The surface of SepF that this antibody Fv covered brought together helices, loops and neighboring strands, with aromatic and aliphatic side chains scattered among polar and charged ones. The target sequence came from this Mycoplasmatota cell division protein and may represent a single domain.

Target: MFGKKRKETKPKTLLTSFDLMQTKTVLSSDELLDLCDVILGGRALLANFERIPVAEANRMLAFLSGAVYALNGQVHQTGPHTFLFAGEKEYLDGTLKQYIEDVK

Starting binder: VH: EVQLQQSGPELVKPGASVKVSCKASGYTFTDYAIYWVKQNHGESLEWIAYIVPDLDKAFYNQKFQGKATVTLDKSSSTAFMHLNSLTSEDSAVYYCARGLFRLRFWGQGTLVTVSA VL: QAVVTQESALTTSPGETVTLTCRSSTGAITEFHAVNWVQEKPDHLFSGLIGVTNKRLPGVPARFSGSLTGDKAVLTITGAQTEDEAIYFCALSGNSLRVFGGGTKLTVL

Here is the predicted structure of the unmutated complex.
């Protein structure tokens, strides 16, 4: 089999939880279940809620925090309107912990 | 005082390997990752890899997969980078730095020269 | 392939305010990125100045600050001093990026 060059399957770079983190400026509460799916799918979510009303943001935060709780994860506020959501497994490589500490 | 002390310069032949050390002092070694960086002749920088000492887990730039292997020894507070199958394109200064997102402290650099 | 671009060289005078910029070919640099600003002085003496875009690192003089302006990250030196003559690199992390800029040589005359 002749690929382009002497094809060699190398180990792919193992991306960290920080590298894989989904980022989102939330524009509508209609996005809630898609955001929840990010967390359940094993990615950290870094979401900014500044573009939606506070009451709506609080309901979304409560829902997403429940999903994080079910995964034995943690929710951290990283900015005035910005929150990081991740399950326990996503914290295991240390990159999210380091990021949370460094933004304080 | 935080210090990252790297091993001395290396002059090696093509095809050889080199192991660069980075001894950390002045802080709790397992609290911070070690970041490895290559400085090319044109003064450009490329990250190579970083290693998280508490988890003994390393992450690599795809460009350096197969070229570099990073490890550590917690008992001596030392990180290592092994470069294999050296060519003239690997001639550069290599640095370790502490942390991921707050890169305050850097080693003094290790010159690696690959010459026939 | 992401390219992070900085001014190749800038000249300033002692006491002046100078601004160094950092741009990404993939789009705007935002609050979702983390930017490090790193200084290289003669004989490969590297040290970090700013982490996570805007946090001055311990022991760094107050004249150094980091921010986001428009689509770019910015390092500002308020009241440049002769010892600030150096090469300044930005390092961009986040959104699957981990890239150094080409560096800006700052001359203080």
């Amino acid at each position: 089999m002749f690929g382009k060059k002497r094809k060699e399957t190398k180990p792919k770079t193992l991306l960290t939880s920080f590298d894989l983190m989904q980022t989102k400026t939330v524009l509508s509460s209609d996005e809630l279940l898609d955001l929840c799916d990010v967390i359940l799918g094993g990615r950290a979510l870094l979401a900014n809620f500044e573009r939606i009303p506070v009451a709506e943001a609080n309901r979304m935060l409560a829902f997403l925090s429940g999903a994080v709780y079910a995964l034995n994860g943690q929710v951290h506020q990283t900015g005035p309107h910005t929150f990081l959501f991740a399950g326990e497994k996503e914290y295991l490589d240390g990159t999210l912990k380091q990021y949370i500490e460094d933004v304080k | 005082e935080v210090q990252l002390q790297q091993s001395g310069p290396e002059l090696v032949k093509p095809g050889a390997s080199v192991k660069v050390s980075c001894k950390a002092s002045g802080y709790t070694f397992t609290d911070y990752a070690i970041y490895w960086v290559k400085q090319n002749h044109g003064e450009s920088l490329e990250w190579i890899a970083y290693i998280v000492p508490d988890l003994d887990k390393a992450f690599y730039n795809q460009k350096f997969q197969g070229k570099a292997t990073v490890t550590l020894d917690k008992s001596s507070s030392t990180a290592f980078m092994h470069l294999n199958s050296l060519t003239s394109e690997d001639s550069a200064v290599y640095y370790c730095a502490r942390g991921l997102f707050r890169l305050r402290f850097w080693g003094q650099g290790t010159l690696v020269t690959v010459s026939a | 392939q992401a390219v992070v671009t900085q001014e190749s060289a800038l000249t300033t005078s002692p006491g002046e305010t100078v601004t160094l910029t950092c741009r990404s070919s993939t789009g705007a640099i935002t609050e979702f990125h983390a930017v490090n600003w790193v200084q290289e002085k003669p004989d490969h003496l590297f040290s970090g100045l700013i982490g996570v875009t805007n946090k001055r690192l311990p022991g760094v003089p107050a004249r150094f600050s980091g921010s986001l302006t428009g689509d770019k990250a910015v390092l500002t030196i308020t009241g440049a001093q002769t010892e600030d003559e150096a090469i300044y690199f930005c390092a961009l992390s986040g959104n699957s990026l981990r890239v150094f800029g080409g560096g800006t040589k700052l001359t203080v005359l």

All structures and binding changes described here were predicted by computer, not measured. Binder residues are marked HC (heavy chain) or LC (light chain), and unmarked residues belong to SepF. Numbering runs sequentially along each chain rather than following an antibody scheme. Each variant was made from the best design so far, called the template.

## Variant 1: LC 95 and 96

With LC asparagine 95 mutated to aspartate and LC serine 96 to glycine, the binder was predicted to bind about as strongly, and the template stayed. LC Asp95 preserved the hydrogen bond to Thr23. Glycine, having no hydroxyl, gave up the serine's bond to the Asp19 backbone.

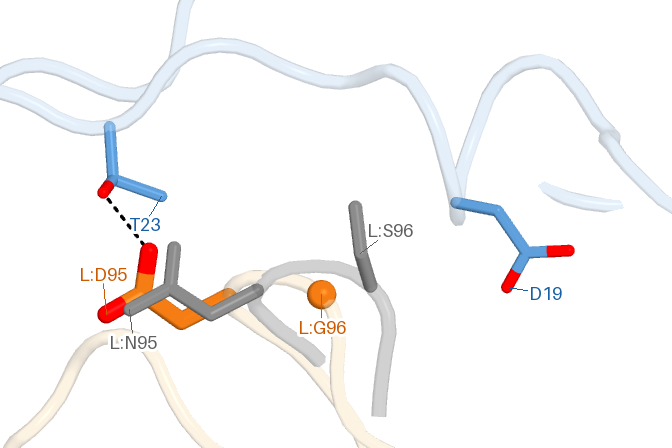
LC asparagine 95 to aspartate and LC serine 96 to glycine, with old side chains in gray, new in orange, and target Asp19 and Thr23 in blue. The close-ups each come from a single predicted structure, whose polar contacts are dashed; the discussion ignores those that don't recur across predictions.

## Variant 2: HC 52 and LC 31

HC valine 52 to isoleucine with LC glutamate 31 to isoleucine was computed to be favorable, and became the template. The valine had only grazed Asp93, whereas the longer HC Ile52 rested against Gly94 and Thr95. LC Ile31 replaced a hydrogen bond to Asn48 with packing. Either mutation could explain the gain, which came despite losing the salt bridge from LC Arg98 to Asp19.

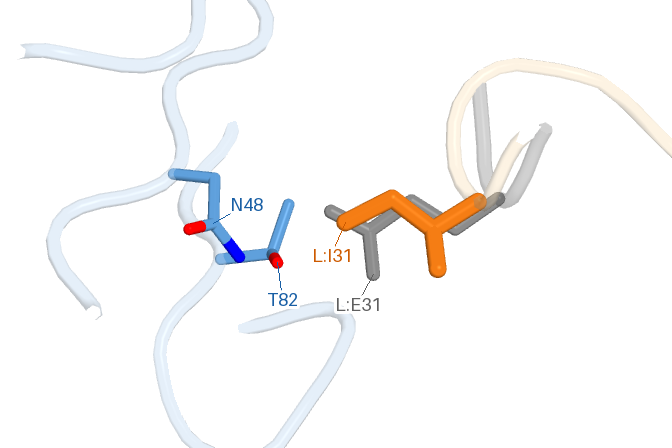
LC glutamate 31 to isoleucine, with target Asn48 and Thr82.

## Variant 3: HC 101 and 102

With HC phenylalanine 101 to valine and HC arginine 102 to serine, the modelled complex seemed far more loosely bound. The phenylalanine ring had touched Phe18, Gln98, Tyr99 and Asp102, but valine reached only the aromatic residues. Serine stayed against Asp102 but lacked the arginine's hydrogen bond to the Lys104 backbone. Both substitutions probably left this loop short of reach.

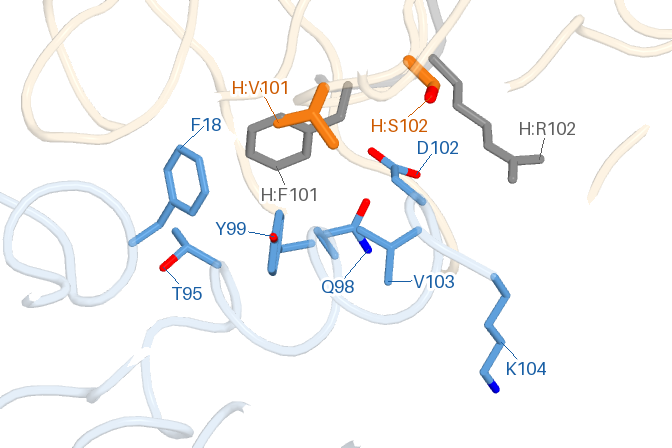
HC phenylalanine 101 to valine and HC arginine 102 to serine, with target Phe18, Tyr99, Asp102 and Lys104.

## Variant 4: HC 54 and LC 95

HC aspartate 54 to glutamate plus LC asparagine 95 to histidine outperformed the template in the predictions, and both were carried forward. The aspartate had scarcely reached Lys97, while glutamate, a methylene longer, formed a salt bridge with it. LC His95 leaned on Thr23 instead of hydrogen bonding to it. The new charge pair was a plausible cause, though it was not tested alone.

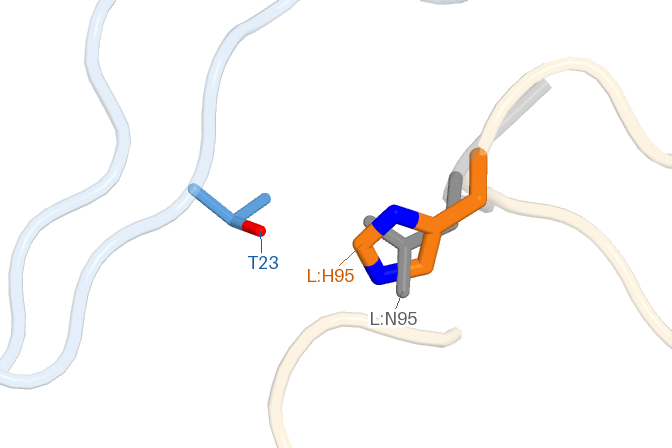
LC asparagine 95 to histidine, with target Thr23.

## Variant 5: LC 93

Next to the template, the LC serine 93 to asparagine variant was predicted to bind far worse. Both side chains merely brushed Phe18, so the direct contacts did not explain the drop. Elsewhere, LC Phe32 left Asn48, LC Val52 left Asp102 and LC His95 left Thr23, suggesting that the larger residue disturbed the light chain's fit.

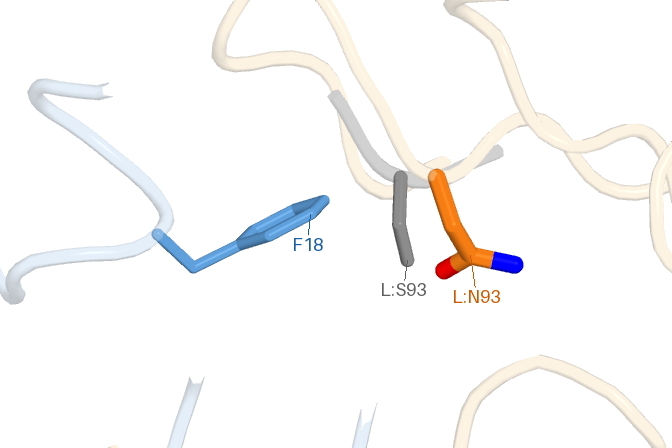
LC serine 93 to asparagine, with target Phe18.

## Variant 6: HC 100 and LC 32

Mutating HC leucine 100 to lysine and LC phenylalanine 32 to tyrosine made predicted binding much weaker. The binder shifted on SepF, and the lysine met Gly94 instead of the leucine's partner, Gln98. The phenylalanine had covered Thr23, Lys24, Leu46 and Asn48, whereas tyrosine kept only Thr23 and Leu46. Added polarity at either position may have unsettled the packing.

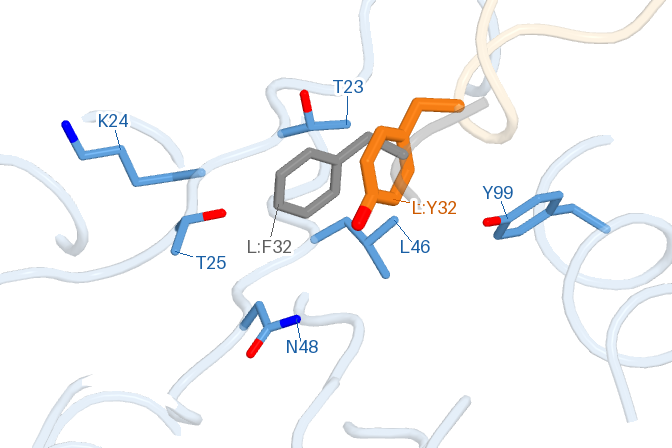
LC phenylalanine 32 to tyrosine, with target Thr23, Lys24, Leu46 and Asn48.

## Variant 7: HC 32

HC tyrosine 32 to lysine was favorable in the model and joined the template. The tyrosine had made only glancing contact with Gln98. Lysine formed a salt bridge with Asp102, and HC Ile52 also gained contact with Gln98. This single mutation suggested that a flexible positive side chain suited the acidic end of the helix better than a barely engaged ring.

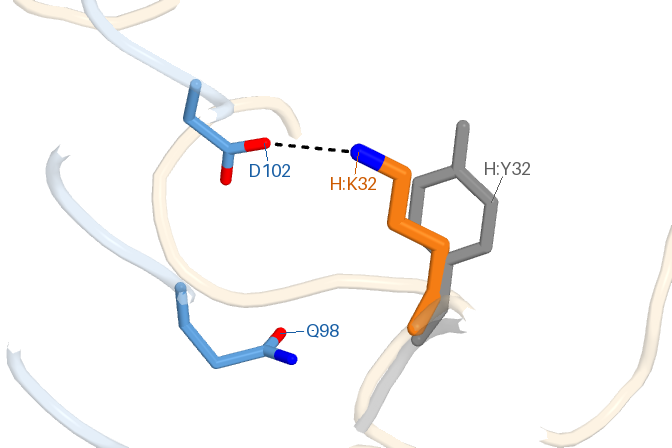
HC tyrosine 32 to lysine, with target Gln98 and Asp102.

## Variant 8: HC 33 and 54

With HC alanine 33 to histidine and HC glutamate 54 to tryptophan, the predicted complex looked much more loosely bound. Histidine lay against Gln98, replacing a hydrogen bond from the alanine's backbone. Tryptophan gave up the Lys97 salt bridge and hardly touched Gly94. HC Lys32 lost its bridge too, so the added bulk appeared to cost well-placed polar contacts.

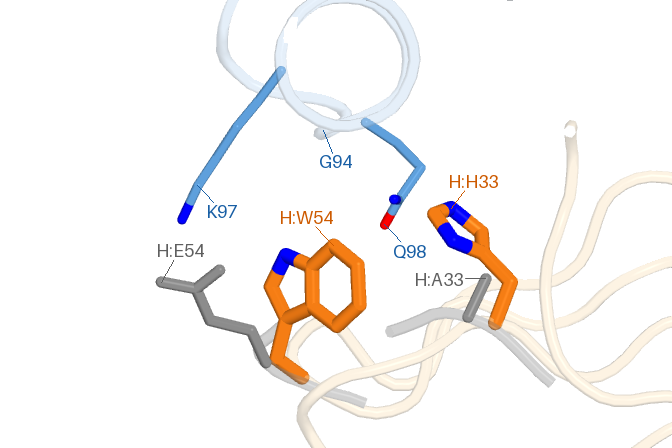
HC alanine 33 to histidine and HC glutamate 54 to tryptophan, with target Gly94, Lys97 and Gln98.

## Variant 9: HC 101

On its own, HC phenylalanine 101 to valine fell far below the template in predicted binding. Valine retained Tyr99 and Asp102, including the backbone hydrogen bond, but lost Phe18 and Gln98. HC Leu100 picked up contact with Phe18 without rescuing the design. The broad ring seemed necessary to span this partly aromatic patch.

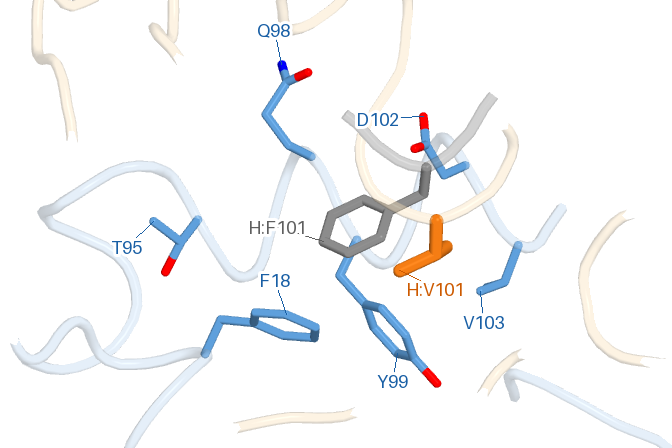
HC phenylalanine 101 to valine, with target Phe18, Gln98, Tyr99 and Asp102.

## Variant 10: HC 55

The HC leucine 55 to phenylalanine variant was expected to bind about as well as the template, and was not kept. Leucine had rested on Asp93, and the ring added Leu92, Gly94 and Lys97. Covering more of this largely polar stretch apparently bought little.

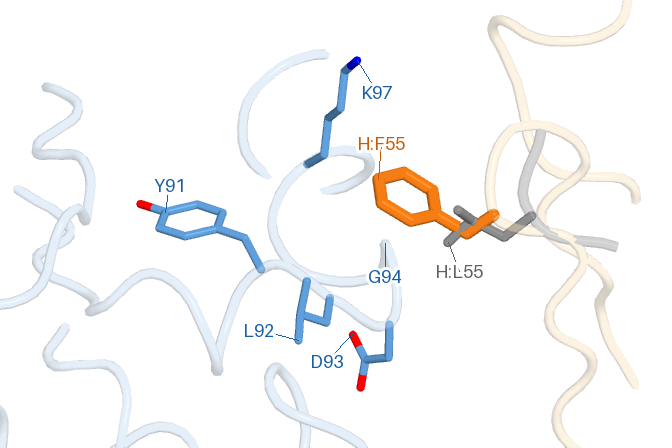
HC leucine 55 to phenylalanine, with target Leu92, Asp93, Gly94 and Lys97.

## Variant 11: HC 52 and LC 95

When HC isoleucine 52 was mutated to phenylalanine and LC histidine 95 back to asparagine, the binder was predicted to bind less strongly. The ring touched the same residues as isoleucine, while HC Phe59 lost Thr95, perhaps through crowding. LC Asn95 restored the hydrogen bond to Thr23 in place of packing. Either change could have been responsible.

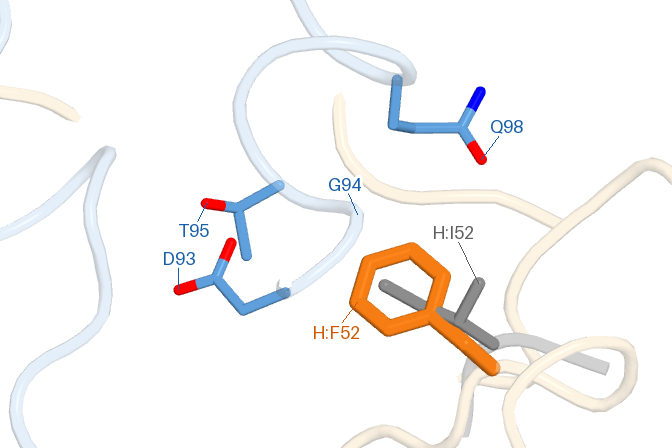
HC isoleucine 52 to phenylalanine, with target Gly94, Thr95 and Gln98.

## Variant 12: LC 32 and 34

LC phenylalanine 32 to leucine with LC alanine 34 to isoleucine was computed to be strongly unfavorable. Leucine held Thr23, Lys24 and Leu46 but lost Asn48. Isoleucine settled against Phe18 and Tyr99, where alanine had only skimmed Tyr99. The strands may have needed a flat ring, or the isoleucine may have been too bulky despite its new contacts.

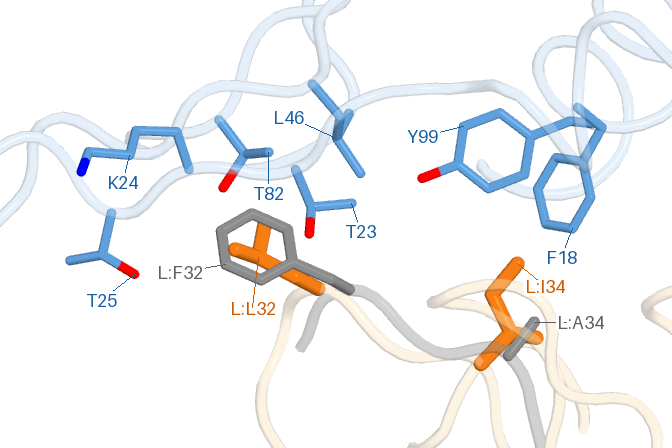
LC phenylalanine 32 to leucine and LC alanine 34 to isoleucine, with target Phe18, Thr23, Lys24, Leu46 and Tyr99.

## Variant 13: HC 102 and LC 52

With HC arginine 102 to histidine and LC valine 52 to leucine, the modelled complex seemed far less tightly bound. Histidine still touched Asp102 but lost the hydrogen bonds to the Asp102 and Lys104 backbone. Leucine added Tyr99 to the valine's contacts with Asp102 and Val103. Losing arginine's long reach was a likely cause, though the leucine could also have contributed.

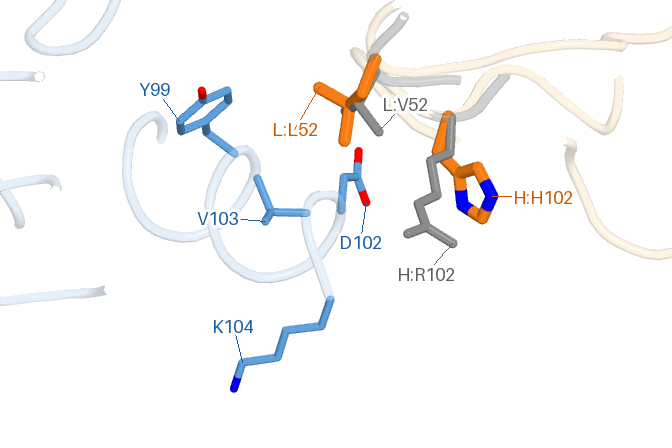
LC valine 52 to leucine and HC arginine 102 to histidine, with target Tyr99, Asp102, Val103 and Lys104.

## Variant 14: HC 55 and 101

HC leucine 55 to phenylalanine plus HC phenylalanine 101 to leucine underperformed the template by a wide predicted margin. HC Phe55 made the same contacts as when it was neutral alone, pointing to HC Leu101 as the problem. That leucine kept Phe18, Tyr99 and Asp102 but lost Gln98. HC Ala33 and HC Leu100 also let go of Gln98, and the HC Lys32 salt bridge disappeared.

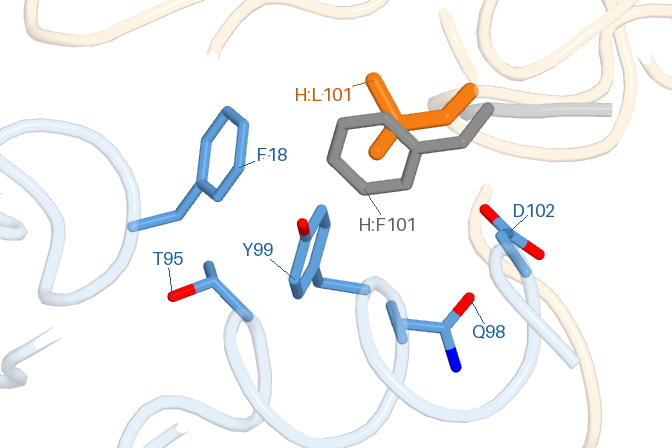
HC phenylalanine 101 to leucine, with target Phe18, Gln98, Tyr99 and Asp102.

## Variant 15: HC 101 and LC 31

Compared with the template, the variant combining HC phenylalanine 101 to valine and LC isoleucine 31 to phenylalanine was predicted to bind far worse. It could not be placed reliably on SepF, so the fate of the old contacts around Phe18 and Asn48 was unknown. The valine had been damaging alone, leaving no verdict on LC Phe31.

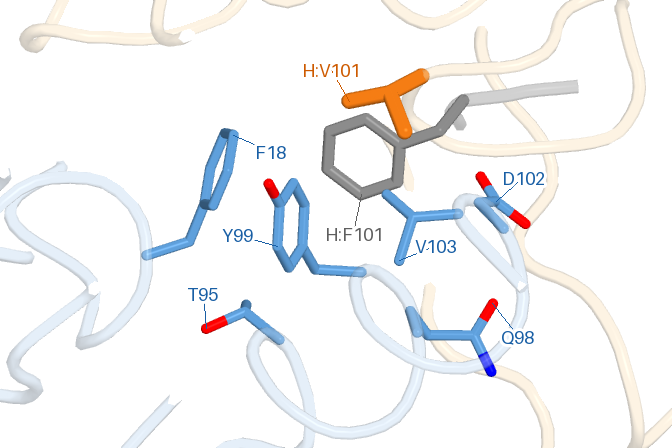
HC phenylalanine 101 to valine, shown with target Phe18, Gln98, Tyr99 and Asp102.

## Variant 16: HC 100

Mutating HC leucine 100 to asparagine left predicted binding about as strong, and the template was unchanged. Leucine had sat against Gln98, while asparagine only grazed Gln98 and Asp102. The HC Lys32 salt bridge and HC Ala33 hydrogen bond also vanished, so the contacts did not explain the tie.

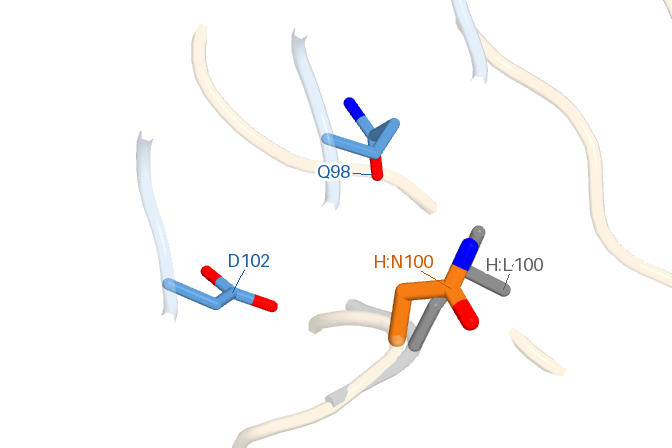
HC leucine 100 to asparagine, with target Gln98 and Asp102.

## What SepF wanted from a binder

The best design was variant 7, with a confidently modelled interface and far better predicted binding than the start. It carried the new residues HC Lys32, HC Ile52, HC Glu54, LC Ile31 and LC His95.

Final binder: VH: EVQLQQSGPELVKPGASVKVSCKASGYTFTDKAIYWVKQNHGESLEWIAYIIPELDKAFYNQKFQGKATVTLDKSSSTAFMHLNSLTSEDSAVYYCARGLFRLRFWGQGTLVTVSA VL: QAVVTQESALTTSPGETVTLTCRSSTGAITIFHAVNWVQEKPDHLFSGLIGVTNKRLPGVPARFSGSLTGDKAVLTITGAQTEDEAIYFCALSGHSLRVFGGGTKLTVL

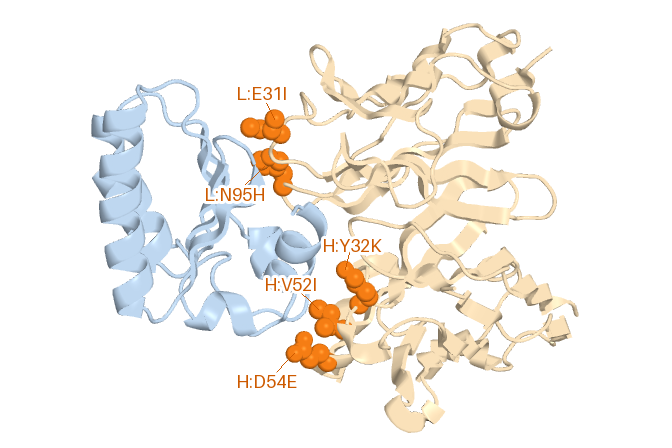
The final complex, with SepF in pale blue, the binder in pale orange and side chains that differ from the start as orange spheres.

The predictions favored an aromatic ring at HC 101, spanning Phe18, Gln98, Tyr99 and Asp102, and a positive side chain at HC 32 facing Asp102. Evidence from paired mutations, and therefore less certain, supported arginine at HC 102 for the target's terminal backbone, glutamate at HC 54 for Lys97, and phenylalanine at LC 32 across the strands. Isoleucines at HC 52 and LC 31 and histidine at LC 95 supplied further packing, with the same caveat.

The model disfavored smaller aliphatic residues at HC 101 and asparagine in place of LC Ser93, and possibly extra bulk at HC Ala33 and LC Ala34. HC 55 tolerated a ring, and HC 100 tolerated asparagine. Extra contacts alone were a poor guide: the salt bridge from LC Arg98 to Asp19 returned repeatedly in variants predicted to bind much more weakly.